# Mutating a minibinder against the YdeE protein from Fodinibius

The target was YdeE from Fodinibius, a predicted transcriptional regulator, and the sequence used may represent just one of its domains.

Target sequence: MTIVEKKSFTVVGLPVTATWQQLHEKMPTAWKLFKERLTEIAGRKNDVMMDLSLDVADGRYRQFIGVEVEGDPHLPDDMEKVTIPSQTYIYEHHEGDITDIAQTFGAMYDWAEQQEVDAGDFKIDYGYTRDRPESPHDLYIKIED

Starting binder, 75 residues: MEYTKEQEKFLKMVEDFKEELGDLFPEDLQDQVEDYLEVYLNSYSPEEADEVFSDLVDGYTTIFSLLKLEKKKRK

A model of the two together, with the target as the first chain:
Amino acid sequence: MTIVEKKSFTVVGLPVTATWQQLHEKMPTAWKLFKERLTEIAGRKNDVMMDLSLDVADGRYRQFIGVEVEGDPHLPDDMEKVTIPSQTYIYEHHEGDITDIAQTFGAMYDWAEQQEVDAGDFKIDYGYTRDRPESPHDLYIKIED
Amino acid sequence: MEYTKEQEKFLKMVEDFKEELGDLFPEDLQDQVEDYLEVYLNSYSPEEADEVFSDLVDGYTTIFSLLKLEKKKRK
């Protein structure tokens, strides 16, 4: 684990806002839909997809499945754009099985506690491709002041 | 049952999370995951079933990551 700065970037994709009970039913469907619609997004920087955990409020998790874009492309129907500011993260490169990513995030939170770093709710899981399972992921957890 | 090795690994991960997360892990989530796989695997061609499984893994990866964060915050 390291601490890195990441410049502002823009993601176009599908929001998923749900309670915990709804989220496990909605996320697989949202991934299926987004993968089918990926090519509708003009201005993609690359075809590597990501899942942003934007926040949690009142028991509702705000997830965002998307792809990084350059410029200000026209949005496909029912897609949204989010711009993430320049900020500092706990970073880890994950080369293991995708089913181990949650354990890696857990280790990043443990590392933050050991370093007395304030790990926030916002995180980035970057590396989703159609070419599974050997794709590496880049994992980021926002550091709060 | 005819789970692939990847599907068996995923189900093992779900079981391990249930043990690790304790009361935070919803009581029936493991059964729901298993039922979801069985319904989709039996309802689709083998090729479509692989795509459904990939989407399921991507979806549940986020959820387990969030549950680990929530457990961490309780301390």

The site was mostly helical. One side comprised target W20, L23, H24, M27, P28, W31 and K35, and the other ran from target I98 to E113. Target strands supplied D51, Y61, Q63 and Y128. The binder laid its third helix across this surface, with its first helix near target D97 and T99 and its second near target H24 and P28.

Every structure and binding outcome here came from computation, and nothing was measured. Each step mutated the best design so far, called the baseline, and was compared with it.

## Step 1: L69V

Binder L69, late in helix 3, rested against target Y109 and was shortened to valine. The variant seemed, in the prediction, to bind about as strongly as the baseline, and it was not kept.

Valine still reached target Y109, although binder K72 lost its salt bridge to target E113. A smaller hydrophobic group was apparently enough to cover the ring.

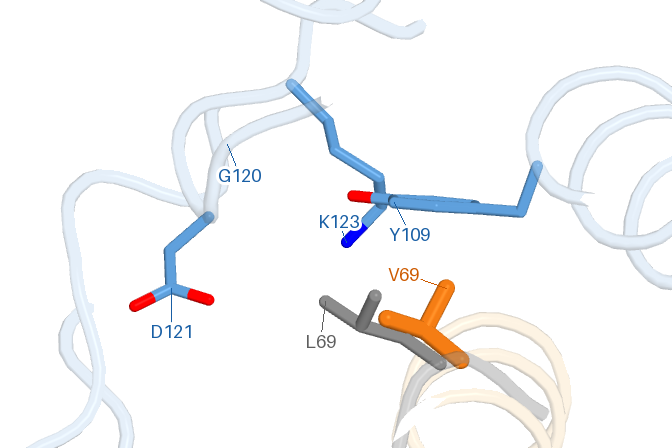
Binder L69V near target Y109, D121 and K123, with the old side chain in gray, the new one in orange and target residues in blue. In every panel, a dashed line is a polar contact in that particular model; some don't hold up in repeat predictions, and the text doesn't count them.

## Step 2: Q32S and T61Y

Binder Q32 in helix 2 hydrogen-bonded to target H24, and binder T61 in helix 3 lay against target I101. With Q32S and T61Y, predicted affinity fell, so the baseline stood.

The variant could not be placed reliably on the target. Serine may have been too short to reach the histidine, or tyrosine too bulky for the threonine's space, but their effects could not be separated.

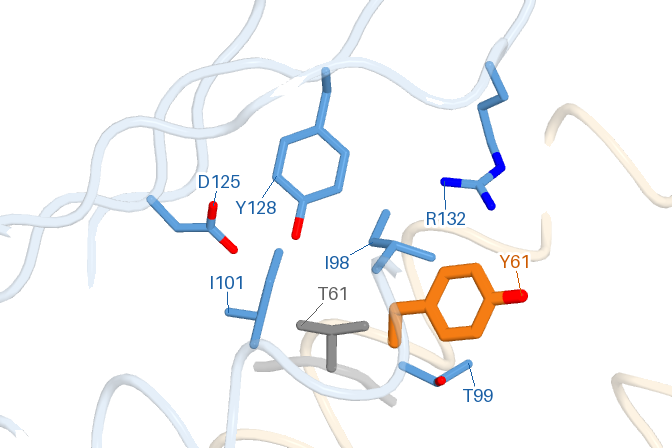
Binder T61Y among target I98, I101, D125 and Y128.

## Step 3: T62L

Binder T62, in the middle of helix 3, touched target M27, D51 and Q63 and hydrogen-bonded to D51. One would have expected the T62L variant to bind more weakly than the baseline, and it was dropped.

No dependable bound structure emerged. Leucine is larger and has no hydroxyl, so it probably crowded this polar spot while depriving the target's aspartate of a partner.

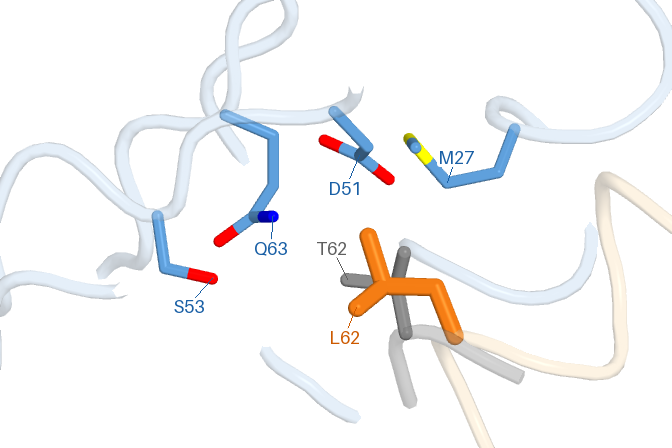
Binder T62L beside target M27, D51, S53 and Q63.

## Step 4: S65K and L66A

In helix 3, binder S65 sat against target A102 and F105, and binder L66 against target Y61. The S65K and L66A variant appeared in the model to bind less strongly than the baseline and was set aside.

Its position on the target was uncertain. A long, charged lysine may have fitted poorly in the serine's nonpolar surroundings, and alanine may have left the target's tyrosine uncovered. Either could have been responsible.

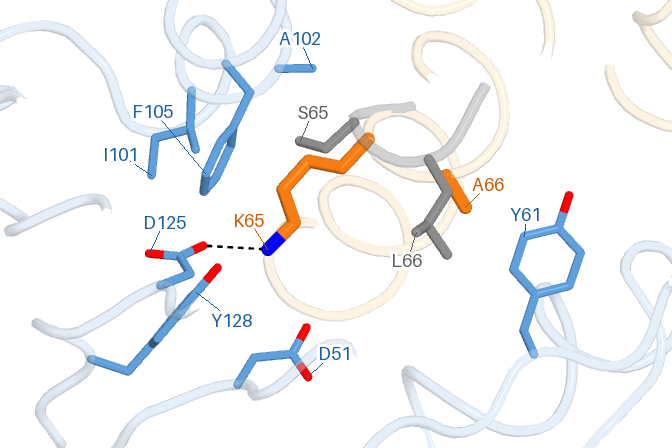
Binder S65K and L66A near target Y61, A102 and F105.

## Step 5: L56I and I63R

Binder L56 only grazed target P28, while binder I63, further along helix 3, nestled against target W20, L23 and H24. With L56I and I63R, computed affinity fell sharply, and the pair was discarded.

The prediction gave no trustworthy arrangement of the complex. Burying arginine's charge in a largely hydrophobic patch was a plausible cost, though this step could not divide the blame.

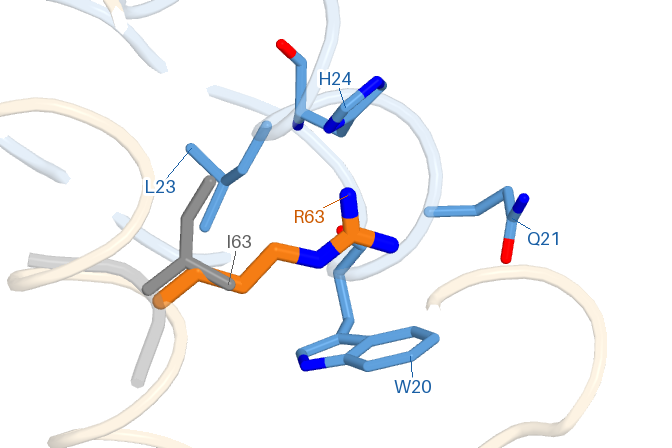
Binder I63R facing target W20, Q21, L23 and H24.

## Step 6: Y36R

Binder Y36 in helix 2 leaned on target P28. The Y36R variant was expected to bind more tightly than the baseline, and it became the new baseline.

Arginine lay along target E25 and formed a salt bridge with it, suggesting that a positive charge suited this acidic edge. Helix 1 also changed partners. Binder E6 paired with target R132, binder K9 left target D97 for T99 and E134, and binder F10 lost touch with target T99. The gain therefore may not have been purely local.

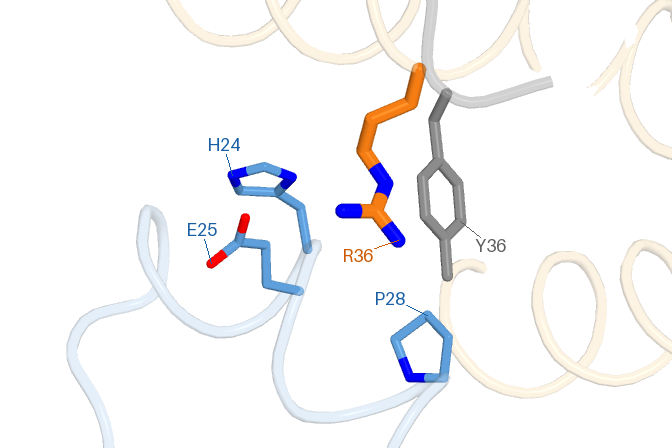
Binder Y36R near target H24, E25 and P28.

## Step 7: R36K and G59S

Binder R36 was paired with target E25, and binder G59 in helix 3 lay just within reach of target M27, P28 and W31. The R36K and G59S variant seemed, as modelled, to bind about as strongly as the baseline, which stayed in place.

Lysine kept the positive charge but touched target H24 instead of E25. Serine fitted against target M27 and P28 and hydrogen-bonded to the M27 backbone. Both mutations may have been neutral, or a gain from one may have offset a loss from the other.

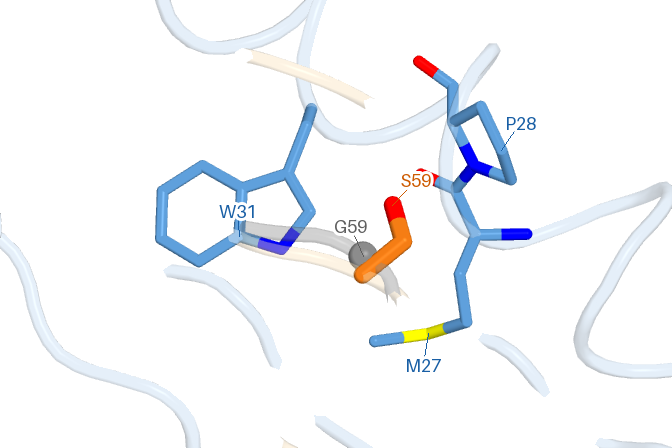
Binder G59S beside target M27, P28 and W31.

## Step 8: L56I

In the current baseline, binder L56 packed against target P28. With L56I alone, predicted affinity fell, and leucine was retained.

Isoleucine hardly reached the proline, and binder K9 returned to target D97. Branching next to the backbone may have suited this helical position less well. The larger loss in step 5 hinted that I63R had added its own penalty, although the baselines differed.

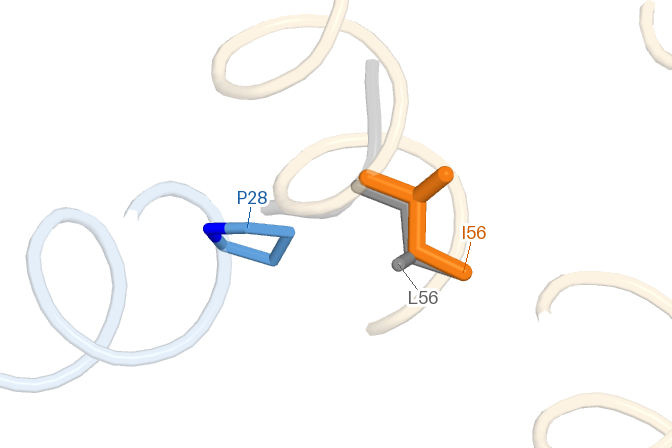
Binder L56I next to target P28.

## Step 9: K9D and T61M

Binder K9 in helix 1 touched target T99 and formed a salt bridge with target E134, close to the like charge of target R132. Binder T61 still lay on target I101. One would have expected the K9D and T61M variant to bind far more weakly than the baseline, and it was rejected.

The model could not settle on a bound arrangement. Aspartate may have been repelled by target D97 and E134, and methionine may have been too large. Both larger replacements for binder T61 had accompanied losses, but neither was tested alone.

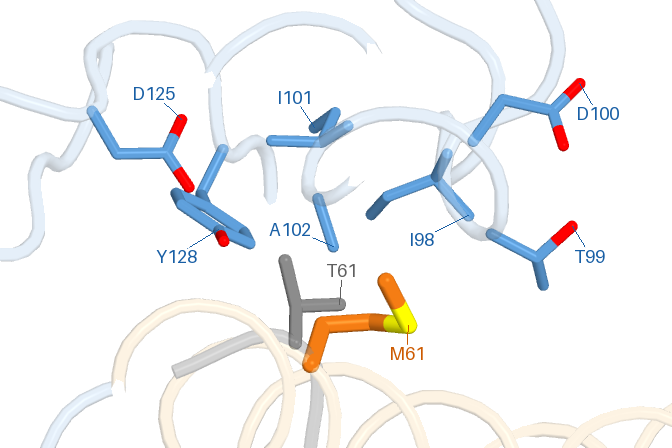
Binder T61M among target I98, I101, A102 and Y128.

## Step 10: D58V

Binder D58 in helix 3 lay against target W31 and Y128 and formed a salt bridge with target K35. The D58V variant seemed, by prediction, to bind less strongly than the baseline and was not adopted.

Valine kept the aromatic contacts but lost the salt bridge, and helix 1 again changed partners. With charged target residues nearby, a side chain offering no polar interaction was probably a poor match.

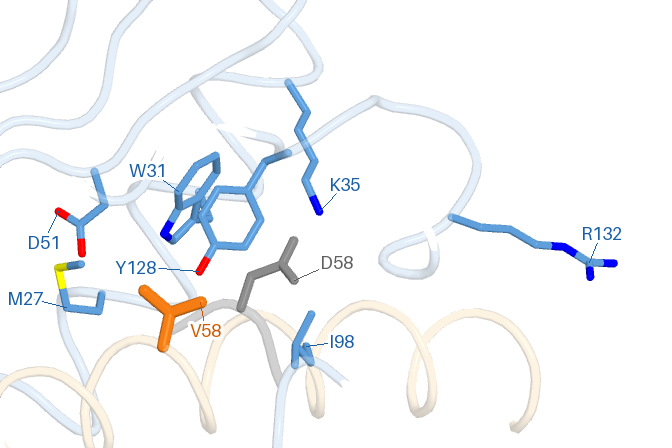
Binder D58V near target W31, K35 and Y128.

## Step 11: K68Y

Binder K68, late in helix 3, touched target A102 and Q103. With K68Y, computed affinity rose, and the mutation joined Y36R in the baseline.

Tyrosine kept those contacts and extended over target G106 to Y109. Glycine leaves an open patch on a helix surface, which the flat ring probably covered better than a flexible lysine. Elsewhere, binder E20 gained a hydrogen bond to target Q103, binder K9 paired with target D97 instead of E134, and binder E6 lost its bridge to target R132.

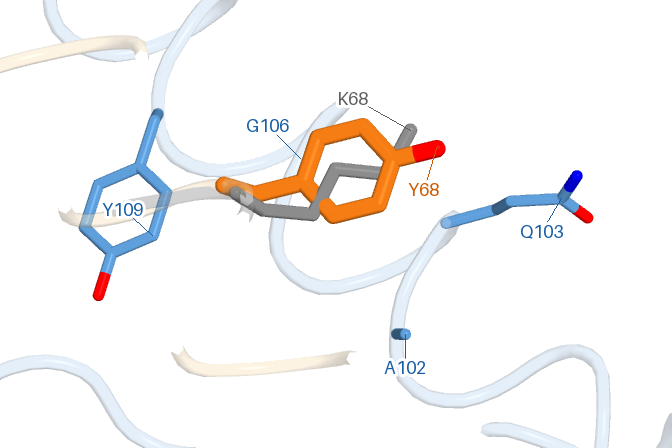
Binder K68Y along target A102, Q103, G106 and Y109.

## Step 12: D58R

Binder D58, still against target W31 and Y128 and paired with target K35, had its charge reversed. The D58R variant was expected to bind just as tightly as the baseline, so aspartate stayed.

Arginine kept the aromatic contacts, hydrogen-bonded to the backbone of target T129 and formed a salt bridge with target E134. Binder E51 meanwhile paired with target K35. Taken with D58V, this suggested that either charge could serve, provided it found a partner.

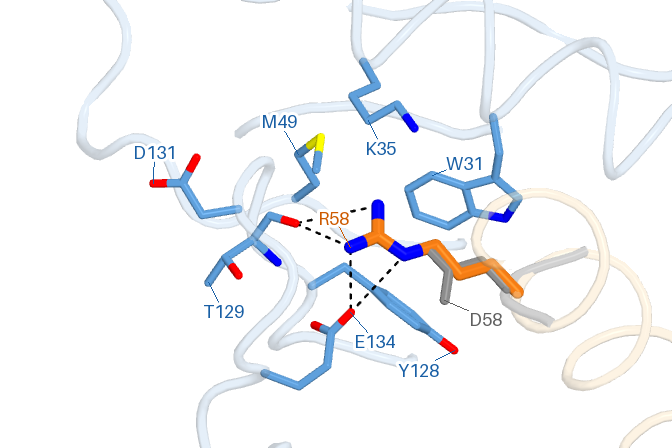
Binder D58R among target W31, K35, Y128, T129 and E134.

## Step 13: I63Q

Binder I63 occupied the patch formed by target W20, L23 and H24. The I63Q variant appeared in the prediction to bind less strongly than the baseline and was left behind.

Glutamine touched the same residues and added hydrogen bonding involving the backbone of target W20, while binder Q32 lost its contacts with target Q21 and H24. The new bonding apparently did not repay the loss of hydrophobic burial, a reading also consistent with the I63R variant.

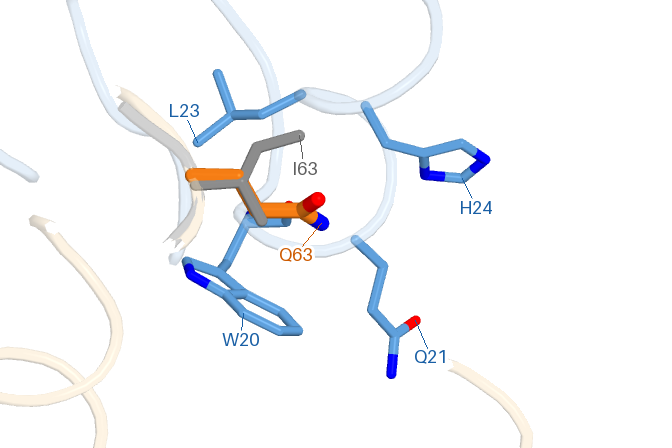
Binder I63Q against target W20, Q21, L23 and H24.

## Step 14: D55V and L56I

In helix 3, binder D55 touched target W31 and K32 and formed a salt bridge with target K35, while binder L56 rested on target P28. With D55V and L56I, modelled affinity fell, and neither was kept.

Both new side chains held the old packing contacts, but valine could not pair with the target's lysine. That may have mattered, yet L56I had already lowered predicted binding by itself, so the cost of D55V remained unclear.

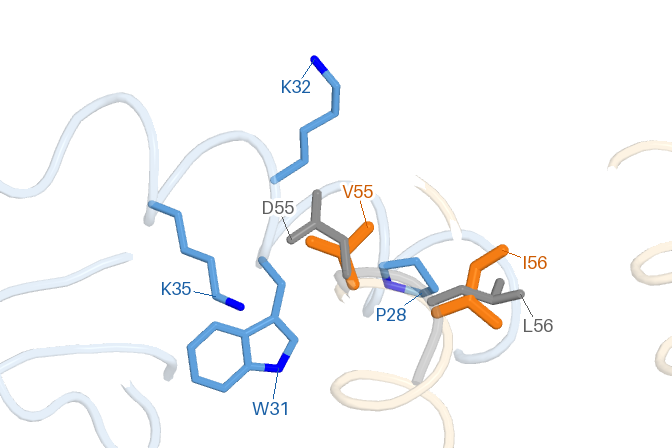
Binder D55V and L56I near target P28, W31, K32 and K35.

## Step 15: S54D

Binder S54 in helix 3 made only glancing contact with target K35. One would have expected the S54D variant to bind as tightly as the baseline, and it was not carried forward.

Aspartate reached target R132 and formed a salt bridge. This brought no evident gain, perhaps because water competes effectively for charges at the rim of an interface.

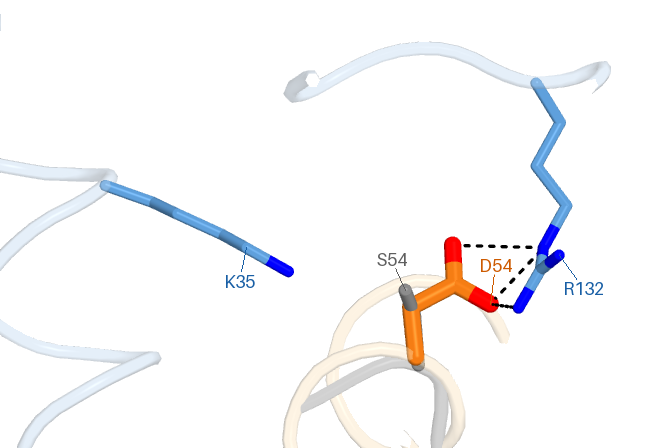
Binder S54D near target K35 and R132.

## Step 16: F17D and T62S

Binder F17 in helix 1 lay against target A102 and Q103. Binder T62 touched target M27 and Q63 and hydrogen-bonded to target D51. The F17D and T62S variant seemed, as computed, to bind more strongly than the baseline, and both mutations were kept.

Aspartate hydrogen-bonded to target Q103, which lost its bond to binder E20. Serine kept the bond to target D51 and added another to target Q63. Alongside T62L, this fitted a preference for a small hydroxyl-bearing residue at binder position 62, but neither mutation could be credited individually.

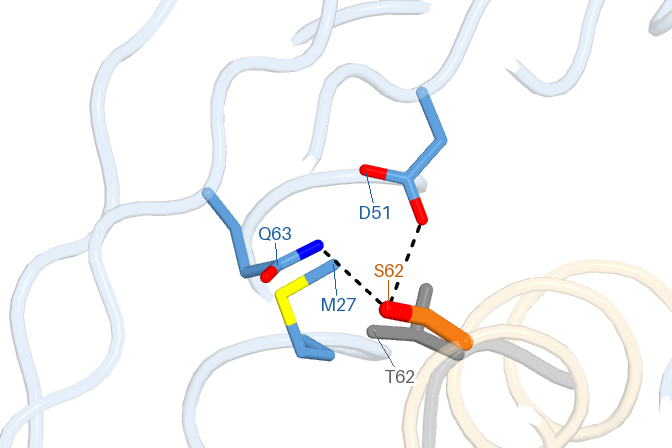
Binder T62S beside target M27, D51 and Q63.

## The resulting design

The best design carried F17D, Y36R, T62S and K68Y. It was predicted to bind far more strongly than the starting binder, with a confidently modelled interface.

Final sequence: MEYTKEQEKFLKMVEDDKEELGDLFPEDLQDQVEDRLEVYLNSYSPEEADEVFSDLVDGYTSIFSLLYLEKKKRK

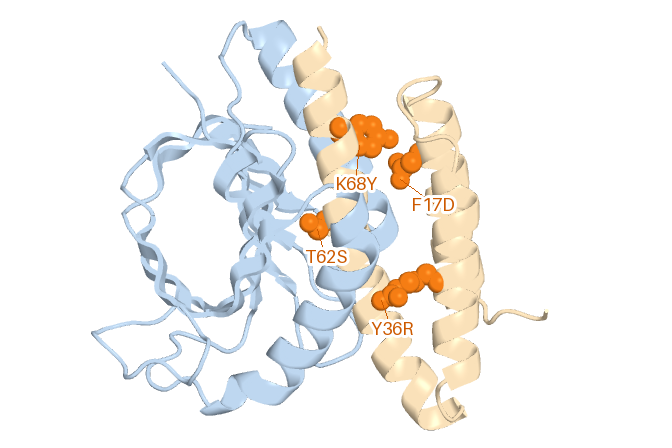
The final complex, with the target in pale blue, the binder in pale orange and the side chains that differ from the start as orange spheres.

## What the predictions favored for this target

Binder helix 3 carried most of the interface. The predictions favored hydrophobic isoleucine at binder position 63 against target W20, L23 and H24, leucine at 56 against target P28, and tyrosine at 68 across target G106 and Y109. Binder position 69 accepted leucine or valine.

The favored polar residues were serine or threonine at binder position 62 for target D51, a charged residue with a partner at 58, and arginine at 36 near target E25. Support for binder K9, D17, D55, T61, S65 and L66 was less direct, because those positions changed only in pairs.

The predictions argued against polar or charged residues at binder position 63, leucine at 62, valine at 58, isoleucine at 56 and, more tentatively, larger side chains at 61 and 65. A new hydrogen bond or salt bridge did not by itself ensure stronger predicted binding.